The target was sulfur reduction protein DsrE.

Target sequence: MSTKVAIIASNGGMFDAYKVFNIATASAATEAEVAIFFTFEGLNLIHKQAHHQLPLPAGAEHFAEGFKNANVPSIPQLVEMAQEMGVKIIACQMTMDVMNLTKEDFIEGIEVGGAVTFLDFAKDANVTLTF

Starting nanobody, numbered sequentially rather than by an antibody scheme: DVQLQASGGGSVQAGGSLRLSCVASQNINRFSLLGWYRQVPGSQRERVALIYGDHPRVAGSVEGRFTISRDNAKNSIYLQMNNLKPEDSAVYYCRAIGWDSYWGQGTQVTVSS

This is the structural model for those sequences.
């Protein structure tokens, strides 16, 4: 019986992406079932263009070189890794409607759904995290 | 820049075994993910096995038959393939992911009935 990890991702910065996808990828690598519900600014983490250019906080600009120098996967690579490991990606329908976005605005292989879609997974989750 | 050299492919009858090797030009401990992928002409590459940190995983279609491993002293990753089937015939590529993603040149595996 595999561990289930449920994640809500609501923020759209580079640090947020690293937190969300590092935890998701590590969980999947240890045989957990993982689902991430992306809502609000978190949708930028899976947007076709935006996930290549996520902002850093003011005063943290040096992290851009730091990640590269430490050979940490770039955000596009980390997203690809998570999907290849079977991490389920759910984009919030309500937020997409408010922002006039469609499934085609996002990376391939995502699911579109609402809070009920996520809760069907999360209600039995062993670990629940919000970013 | 990282170079990956894949080898060990060949022709084998169904039920046989092969061991693929991939030698890296840099210390493989520096990569977050190491893996093996395969591709049949006309199809997309599919993941066969990976190592994330110290955690190896194989695809469901090869579970119990394939094993991925590493030897840090030799900067090498391996794919042990047992009980081979004709559907395992493909070009096999090793991959290393750090800041960038690097691919080996591929090694052909052909399994005959």
């Amino acid at each position: 019986m595999s561990t289930k990890v449920a994640i809500i991702a609501s923020n759209g910065g580079m640090f947020d992406a690293y937190k969300v996808f590092n935890i998701a990828t590590a969980s999947a690598a240890t045989e957990a079932e993982v689902a991430i519900f992306f809502t609000f600014e978190g949708l930028n983490l899976i947007h076709k263009q935006a996930h290549h250019q996520l902002p850093l906080p003011a005063g943290a600009e040096h992290f851009a070189e730091g990640f590269k120098n430490a050979n940490v996967p770039s955000i596009p690579q980390l997203v690809e890794m998570a999907q290849e490991m079977g991490v389920k990606i759910i984009a919030c329908q309500m937020t997409m409607d408010v922002m006039n976005l469609t499934k085609e605005d996002f990376i391939e292989g995502i699911e579109v759904g609402g809070a009920v879609t996520f809760l069907d997974f999360a209600k039995d989750a062993n670990v629940t995290l919000t970013f | 820049d990282v170079q990956l050299q894949a080898s060990g492919g060949g022709s084998v009858q169904a039920g046989g075994s092969l061991r693929l090797s991939c030698v890296a030009s840099q210390n493989i401990n520096r990569f977050s993910l190491l893996g093996w992928y395969r591709q049949v002409p006309g199809s997309q590459r599919e993941r066969v096995a990976l190592i994330y940190g110290d955690h190896p995983r194989v695809a469901g279609s090869v579970e119990g038959r394939f094993t991925i491993s590493r030897d840090n002293a030799k900067n090498s990753i391996y794919l042990q393939m047992n009980n081979l089937k004709p559907e395992d015939s493909a070009v096999y590529y090793c991959r290393a992911i750090g800041w960038d993603s690097y691919w080996g040149q591929g090694t052909q595996v052909t399994v005959s009935s």

Every structure and effect described here was predicted, and none rests on a binding measurement.

The first candidate put isoleucine in place of Leu50 in the nanobody's CDR2 and glycine in place of Ser101 in CDR3. By the model's reckoning, it was a stronger binder than the starting design. Leu50 had rested against the target's Met85, which isoleucine only grazed, and position 101 stayed at the fringe of the target's Gln77. Nearby, the binder's Arg30 and Trp99 gained hydrogen bonds to the backbone of the target's Asn69 and Ser74, respectively, though Trp99 stopped packing against Asn71. Neither mutation could be credited alone, and both were carried forward in the current lead.

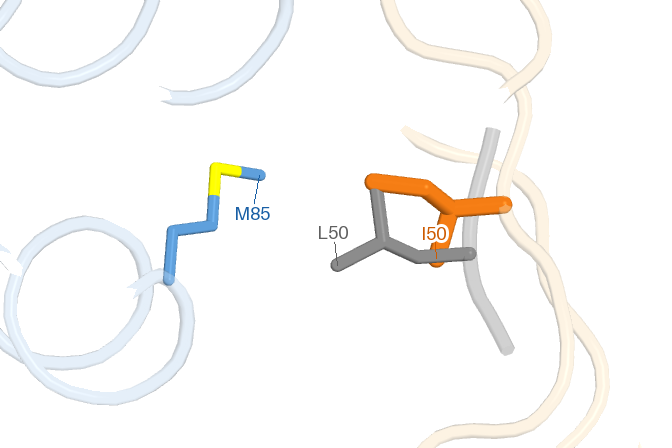
Isoleucine in place of Leu50 beside the target's Met85, with the old side chain gray, the new one orange and target residues blue. The close-ups each come from a single predicted structure, whose polar contacts are dashed; the text goes by what most predictions agree on, which may be fewer bonds.

The next candidate had tryptophan in place of Ile97 in CDR3. Predicted affinity went up. Isoleucine had touched the target's Pro73, Gln77 and Met81, whereas tryptophan lay along the helix, over Gln77, Met81 and Glu84. The broad indole ring probably covered that surface more fully. The binder's Arg47 also gained a salt bridge with the target's Glu84, and CDR2 added contacts, while CDR1 lost its hold on the target's Asn69, Asn71 and Pro73. This candidate became the current lead.

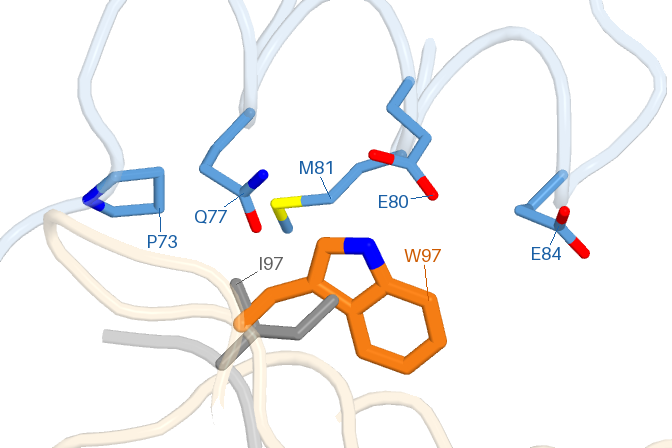
Tryptophan in place of Ile97, with the target's Pro73, Gln77, Glu80, Met81 and Glu84.

Methionine in place of Arg57 in CDR2 was paired with glutamate in place of Asp100 in CDR3. Against the target, the pair made for an essentially unchanged binder in the model. Methionine kept arginine's packing against the target's Met85 but could not supply its hydrogen bonds to the backbone of Ala28 and Met85. Either acid at position 100 merely brushed the target's Gln77, which gained a hydrogen bond from the binder's Arg95. The current lead was kept.

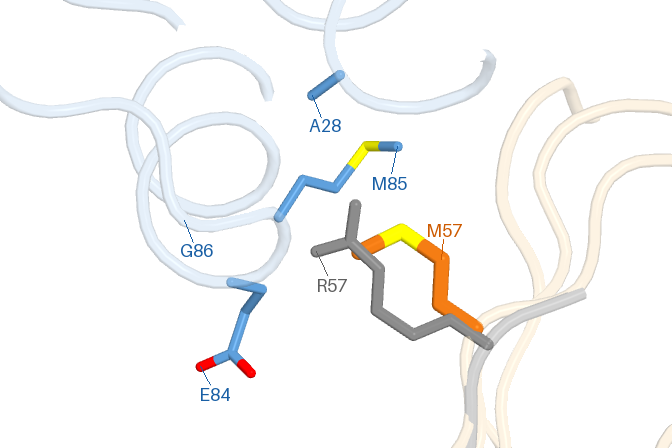
Methionine in place of Arg57, near the target's Ala28, Glu84, Met85 and Gly86.

Another candidate carried asparagine in place of Arg30 in CDR1. The model judged it about as good a binder as the current lead. Neither residue made a steady contact with the target, so shortening the side chain and removing its charge presumably disturbed little. The mutation was not kept.

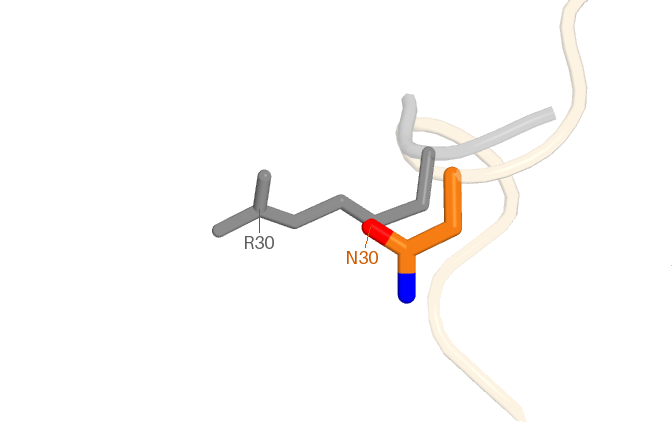
Asparagine in place of Arg30, with no target residue close enough to be drawn.

With arginine in place of His55 in CDR2, predicted affinity stayed about the same. Histidine had packed against the target's Ala29, and the longer arginine reached Thr30 as well. Meanwhile the binder's Arg57 lost its packing against Met85, which may have offset the added contact. The current lead remained.

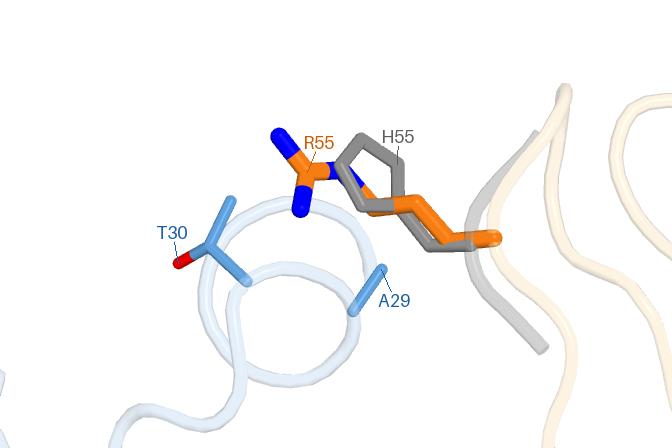
Arginine in place of His55, beside the target's Ala29 and Thr30.

Isoleucine in place of Gly101 in CDR3 made for a far worse predicted binder. Glycine had hydrogen-bonded through its backbone to the target's Gln77, and isoleucine replaced that bond with side-chain packing. A bulky, beta-branched residue allows fewer backbone shapes and may have kept the loop from lying close to the helix. Glycine was retained.

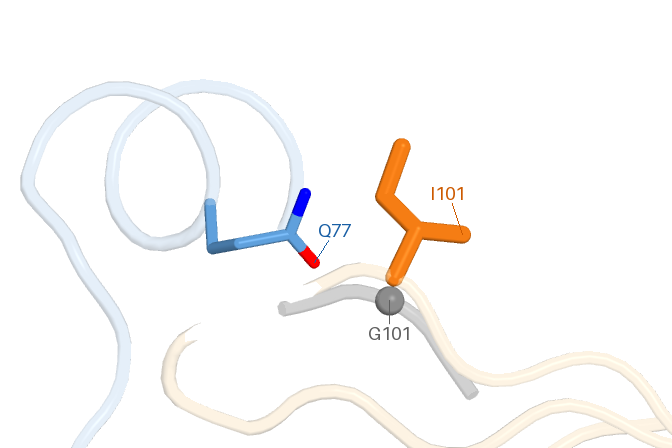
Isoleucine in place of Gly101, next to the target's Gln77.

The following candidate had tyrosine in place of Trp99 in CDR3. By the model's reckoning, it bound about as well as the current lead. Like tryptophan, tyrosine packed against the target's Phe67, Lys68 and Ser74 and hydrogen-bonded through its backbone to Asn71 and Ser74. It added packing against Asn71, and a bond between the two backbones moved from the target's Val72 to Ser74. Either aromatic ring seemed able to fill this site, and tryptophan stayed.

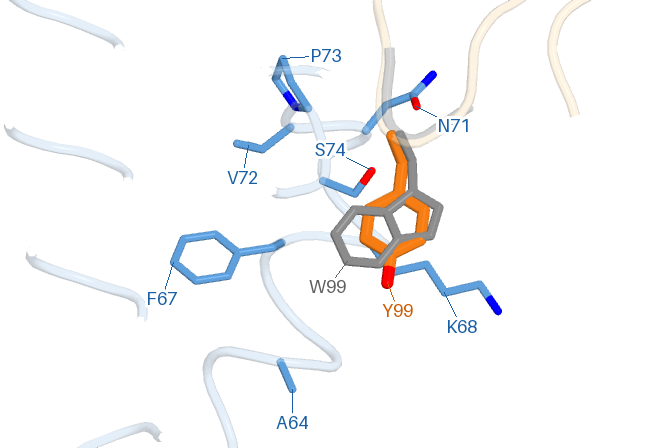
Tyrosine in place of Trp99, among the target's Phe67, Lys68, Asn71, Val72, Pro73 and Ser74.

Methionine in place of Arg57 was then tried alone. Predicted affinity was little changed. The hydrogen bonds to the target's Ala28 and Met85 backbone again disappeared, while packing against Met85 survived and was joined by the binder's Leu33. Those bonds apparently added little net benefit, perhaps because water competes for them. The current lead was kept.

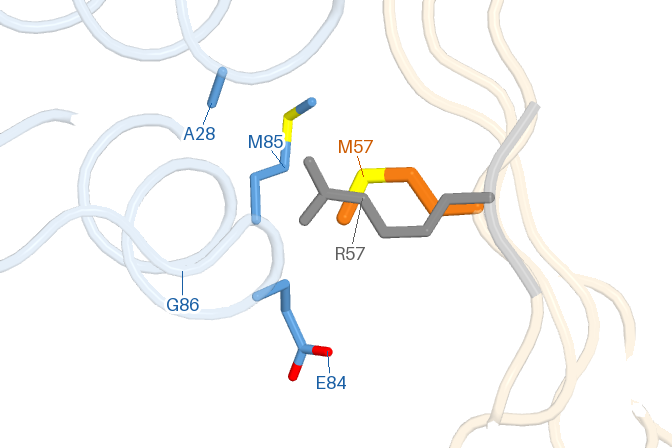
Methionine in place of Arg57 as a single mutation, with the target's Ala28, Met85 and Gly86.

Arginine in place of His55 returned alongside lysine in place of Arg95 in CDR3. Against the target, the combination made for a better binder in the model. Arg55 again extended the packing from the target's Ala29 to Thr30, and lysine preserved the salt bridge with Glu80. Arg55 alone had made no clear difference, so the gain may have needed the lysine or the pairing, but the contacts did not explain it. Both mutations entered the current lead.

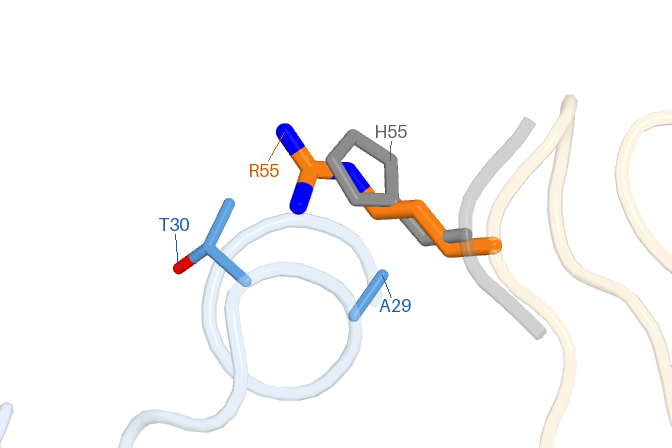
Arginine in place of His55 in the paired candidate, against the target's Ala29 and Thr30.

The next candidate changed CDR2, with valine in place of Ile50 and arginine in place of Tyr52. The model rated it a much weaker binder than the current lead. Valine lost isoleucine's light touch on the target's Glu84 and Met85. Arginine met the same target residues as tyrosine, Thr25, Ala26, Ala29 and Met85, but brought a charge to a largely nonpolar patch that probably suited a ring better. The binder's Arg57 also lost its bond to the target's Ala28 backbone. The two mutations were not separated, and neither was kept.

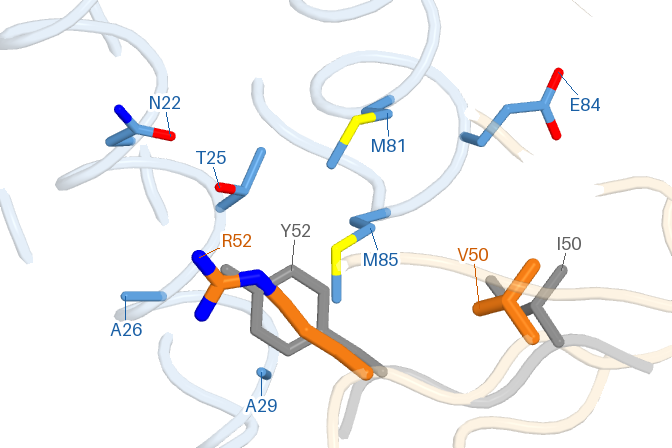
Arginine in place of Tyr52 and valine in place of Ile50, with the target's Thr25, Ala26, Ala29, Glu84 and Met85.

Serine in place of Asn29 in CDR1 came with arginine in place of Lys95. Predicted affinity held about level. Position 29 had no steady contact with the target either way, and arginine formed the same salt bridge with Glu80 as lysine. This suggested that either positive side chain could serve, and cautioned against crediting lysine alone for the earlier gain. The current lead stood.

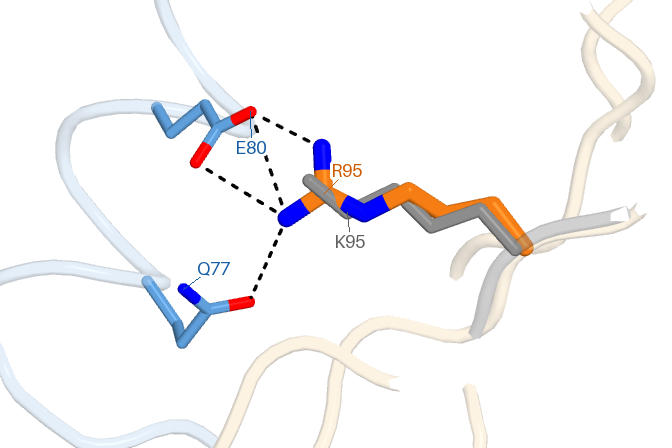
Arginine in place of Lys95, near the target's Gln77 and Glu80.

Asparagine in place of Arg30 was tried again, now on the newer background. It made for much the same predicted binder. Arginine had only skimmed the target's Asn69, Ala70 and Asn71, and asparagine skimmed just Ala70. This CDR1 position again looked peripheral, and the mutation was dropped.

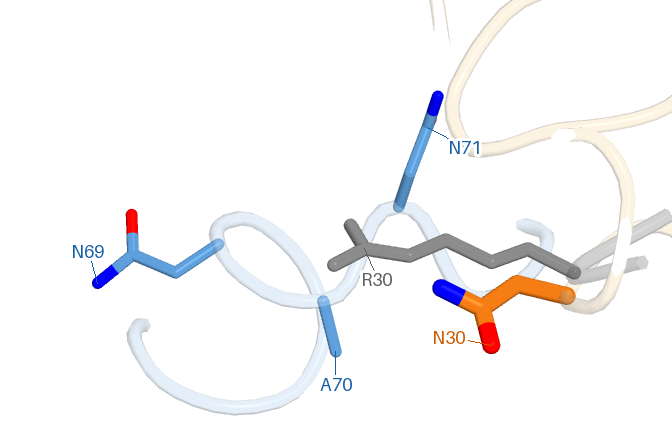
Asparagine in place of Arg30, near the target's Asn69, Ala70 and Asn71.

Another candidate put serine in place of both Arg55 in CDR2 and Asp100 in CDR3. By the model's reckoning, it roughly matched the current lead. Ser55 still touched the target's Ala29 but fell short of Thr30, Ser100 remained at the edge of Gln77, and the binder's Ile50 picked up packing against Glu84. Neither the Thr30 contact nor the acid at position 100 appeared essential. The current lead was unchanged.

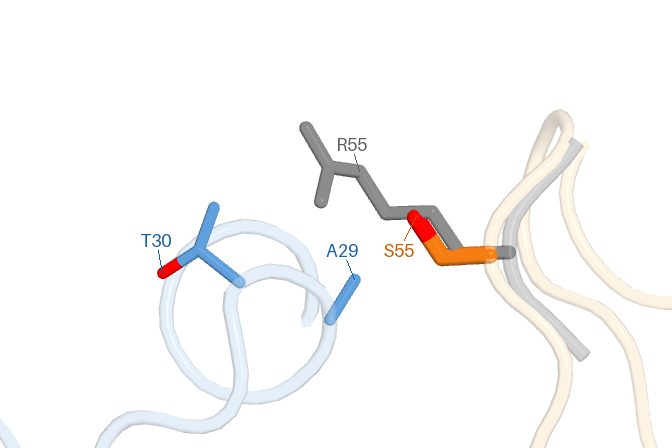
Serine in place of Arg55, beside the target's Ala29 and Thr30.

Lysine in place of Arg30 in CDR1 was combined with glutamine in place of Gly98 in CDR3. Predicted affinity fell sharply. Lysine gained a hydrogen bond to the target's Ala70 backbone. Glycine had sat lightly against the target's loop from Asn71 to Ser74 and against Gln77, whereas glutamine hydrogen-bonded to Asn71. However, the binder's Gly101 lost its bond to Gln77, and its Tyr102 lost one to Asn71. The new bonds may have come at the cost of unseating CDR3, though the mutations' effects could not be told apart. Both were discarded.

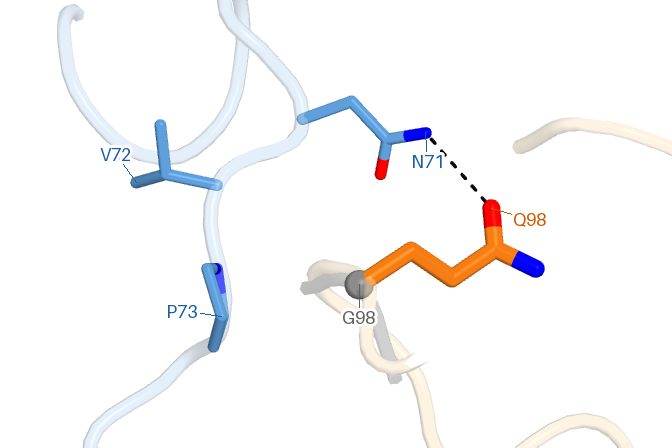
Glutamine in place of Gly98, with the target's Asn71, Val72 and Pro73.

Lysine in place of Gly98 was tried as a single mutation. Against the target, it made for a far worse binder in the model. Lysine grazed the same target residues as glycine, but the bonds from the binder's Gly101 to Gln77 and from Tyr102 to Asn71 vanished again, despite some added packing elsewhere. With glutamine and lysine accompanied by the same losses, CDR3 probably needed glycine's small size or backbone freedom here. Glycine stayed.

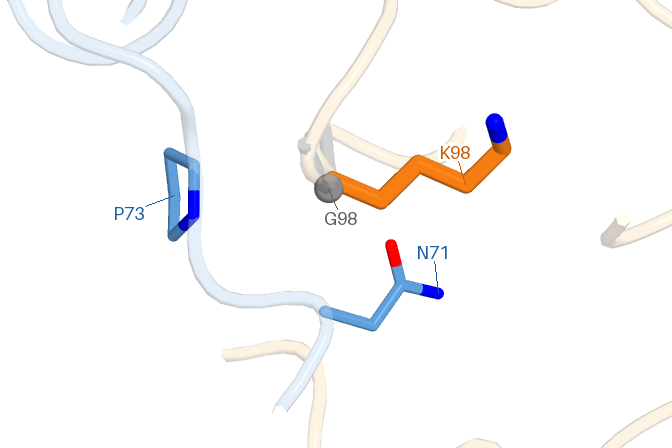
Lysine in place of Gly98, near the target's Asn71 and Pro73.

The best design overall carried Ile50, Arg55, Lys95, Trp97 and Gly101. It was predicted to bind far better than the starting nanobody, with a confidently modelled interface.

Final sequence: DVQLQASGGGSVQAGGSLRLSCVASQNINRFSLLGWYRQVPGSQRERVAIIYGDRPRVAGSVEGRFTISRDNAKNSIYLQMNNLKPEDSAVYYCKAWGWDGYWGQGTQVTVSS

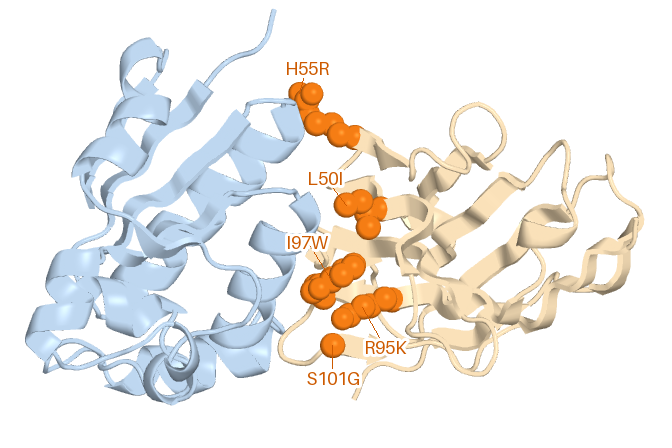
The whole final complex, with the target pale blue, the binder pale orange and side chains that differ from the start as orange spheres.

For this target, the predictions favored aromatic binder residues on the main surfaces: tryptophan at 97 along the target's Gln77, Glu80 and Met81, and tryptophan or tyrosine at 99 against Phe67, Lys68 and the adjoining loop. They also favored keeping the binder's Tyr52 on the target's Thr25, Ala26, Ala29 and Met85, although it was never changed alone. Lysine or arginine at binder position 95 suited the target's Glu80. The binder's Tyr37 and Arg47 engaged Glu84, Leu33 covered Met81 and Tyr102 bonded to Asn71, but none of these was varied. Binder positions 29, 30, 55, 57 and 100 looked tolerant of change. The predictions favored glycine at 98 and 101, and argued against long or bulky side chains at either, and against pairing a charge at 52 with a smaller residue at 50.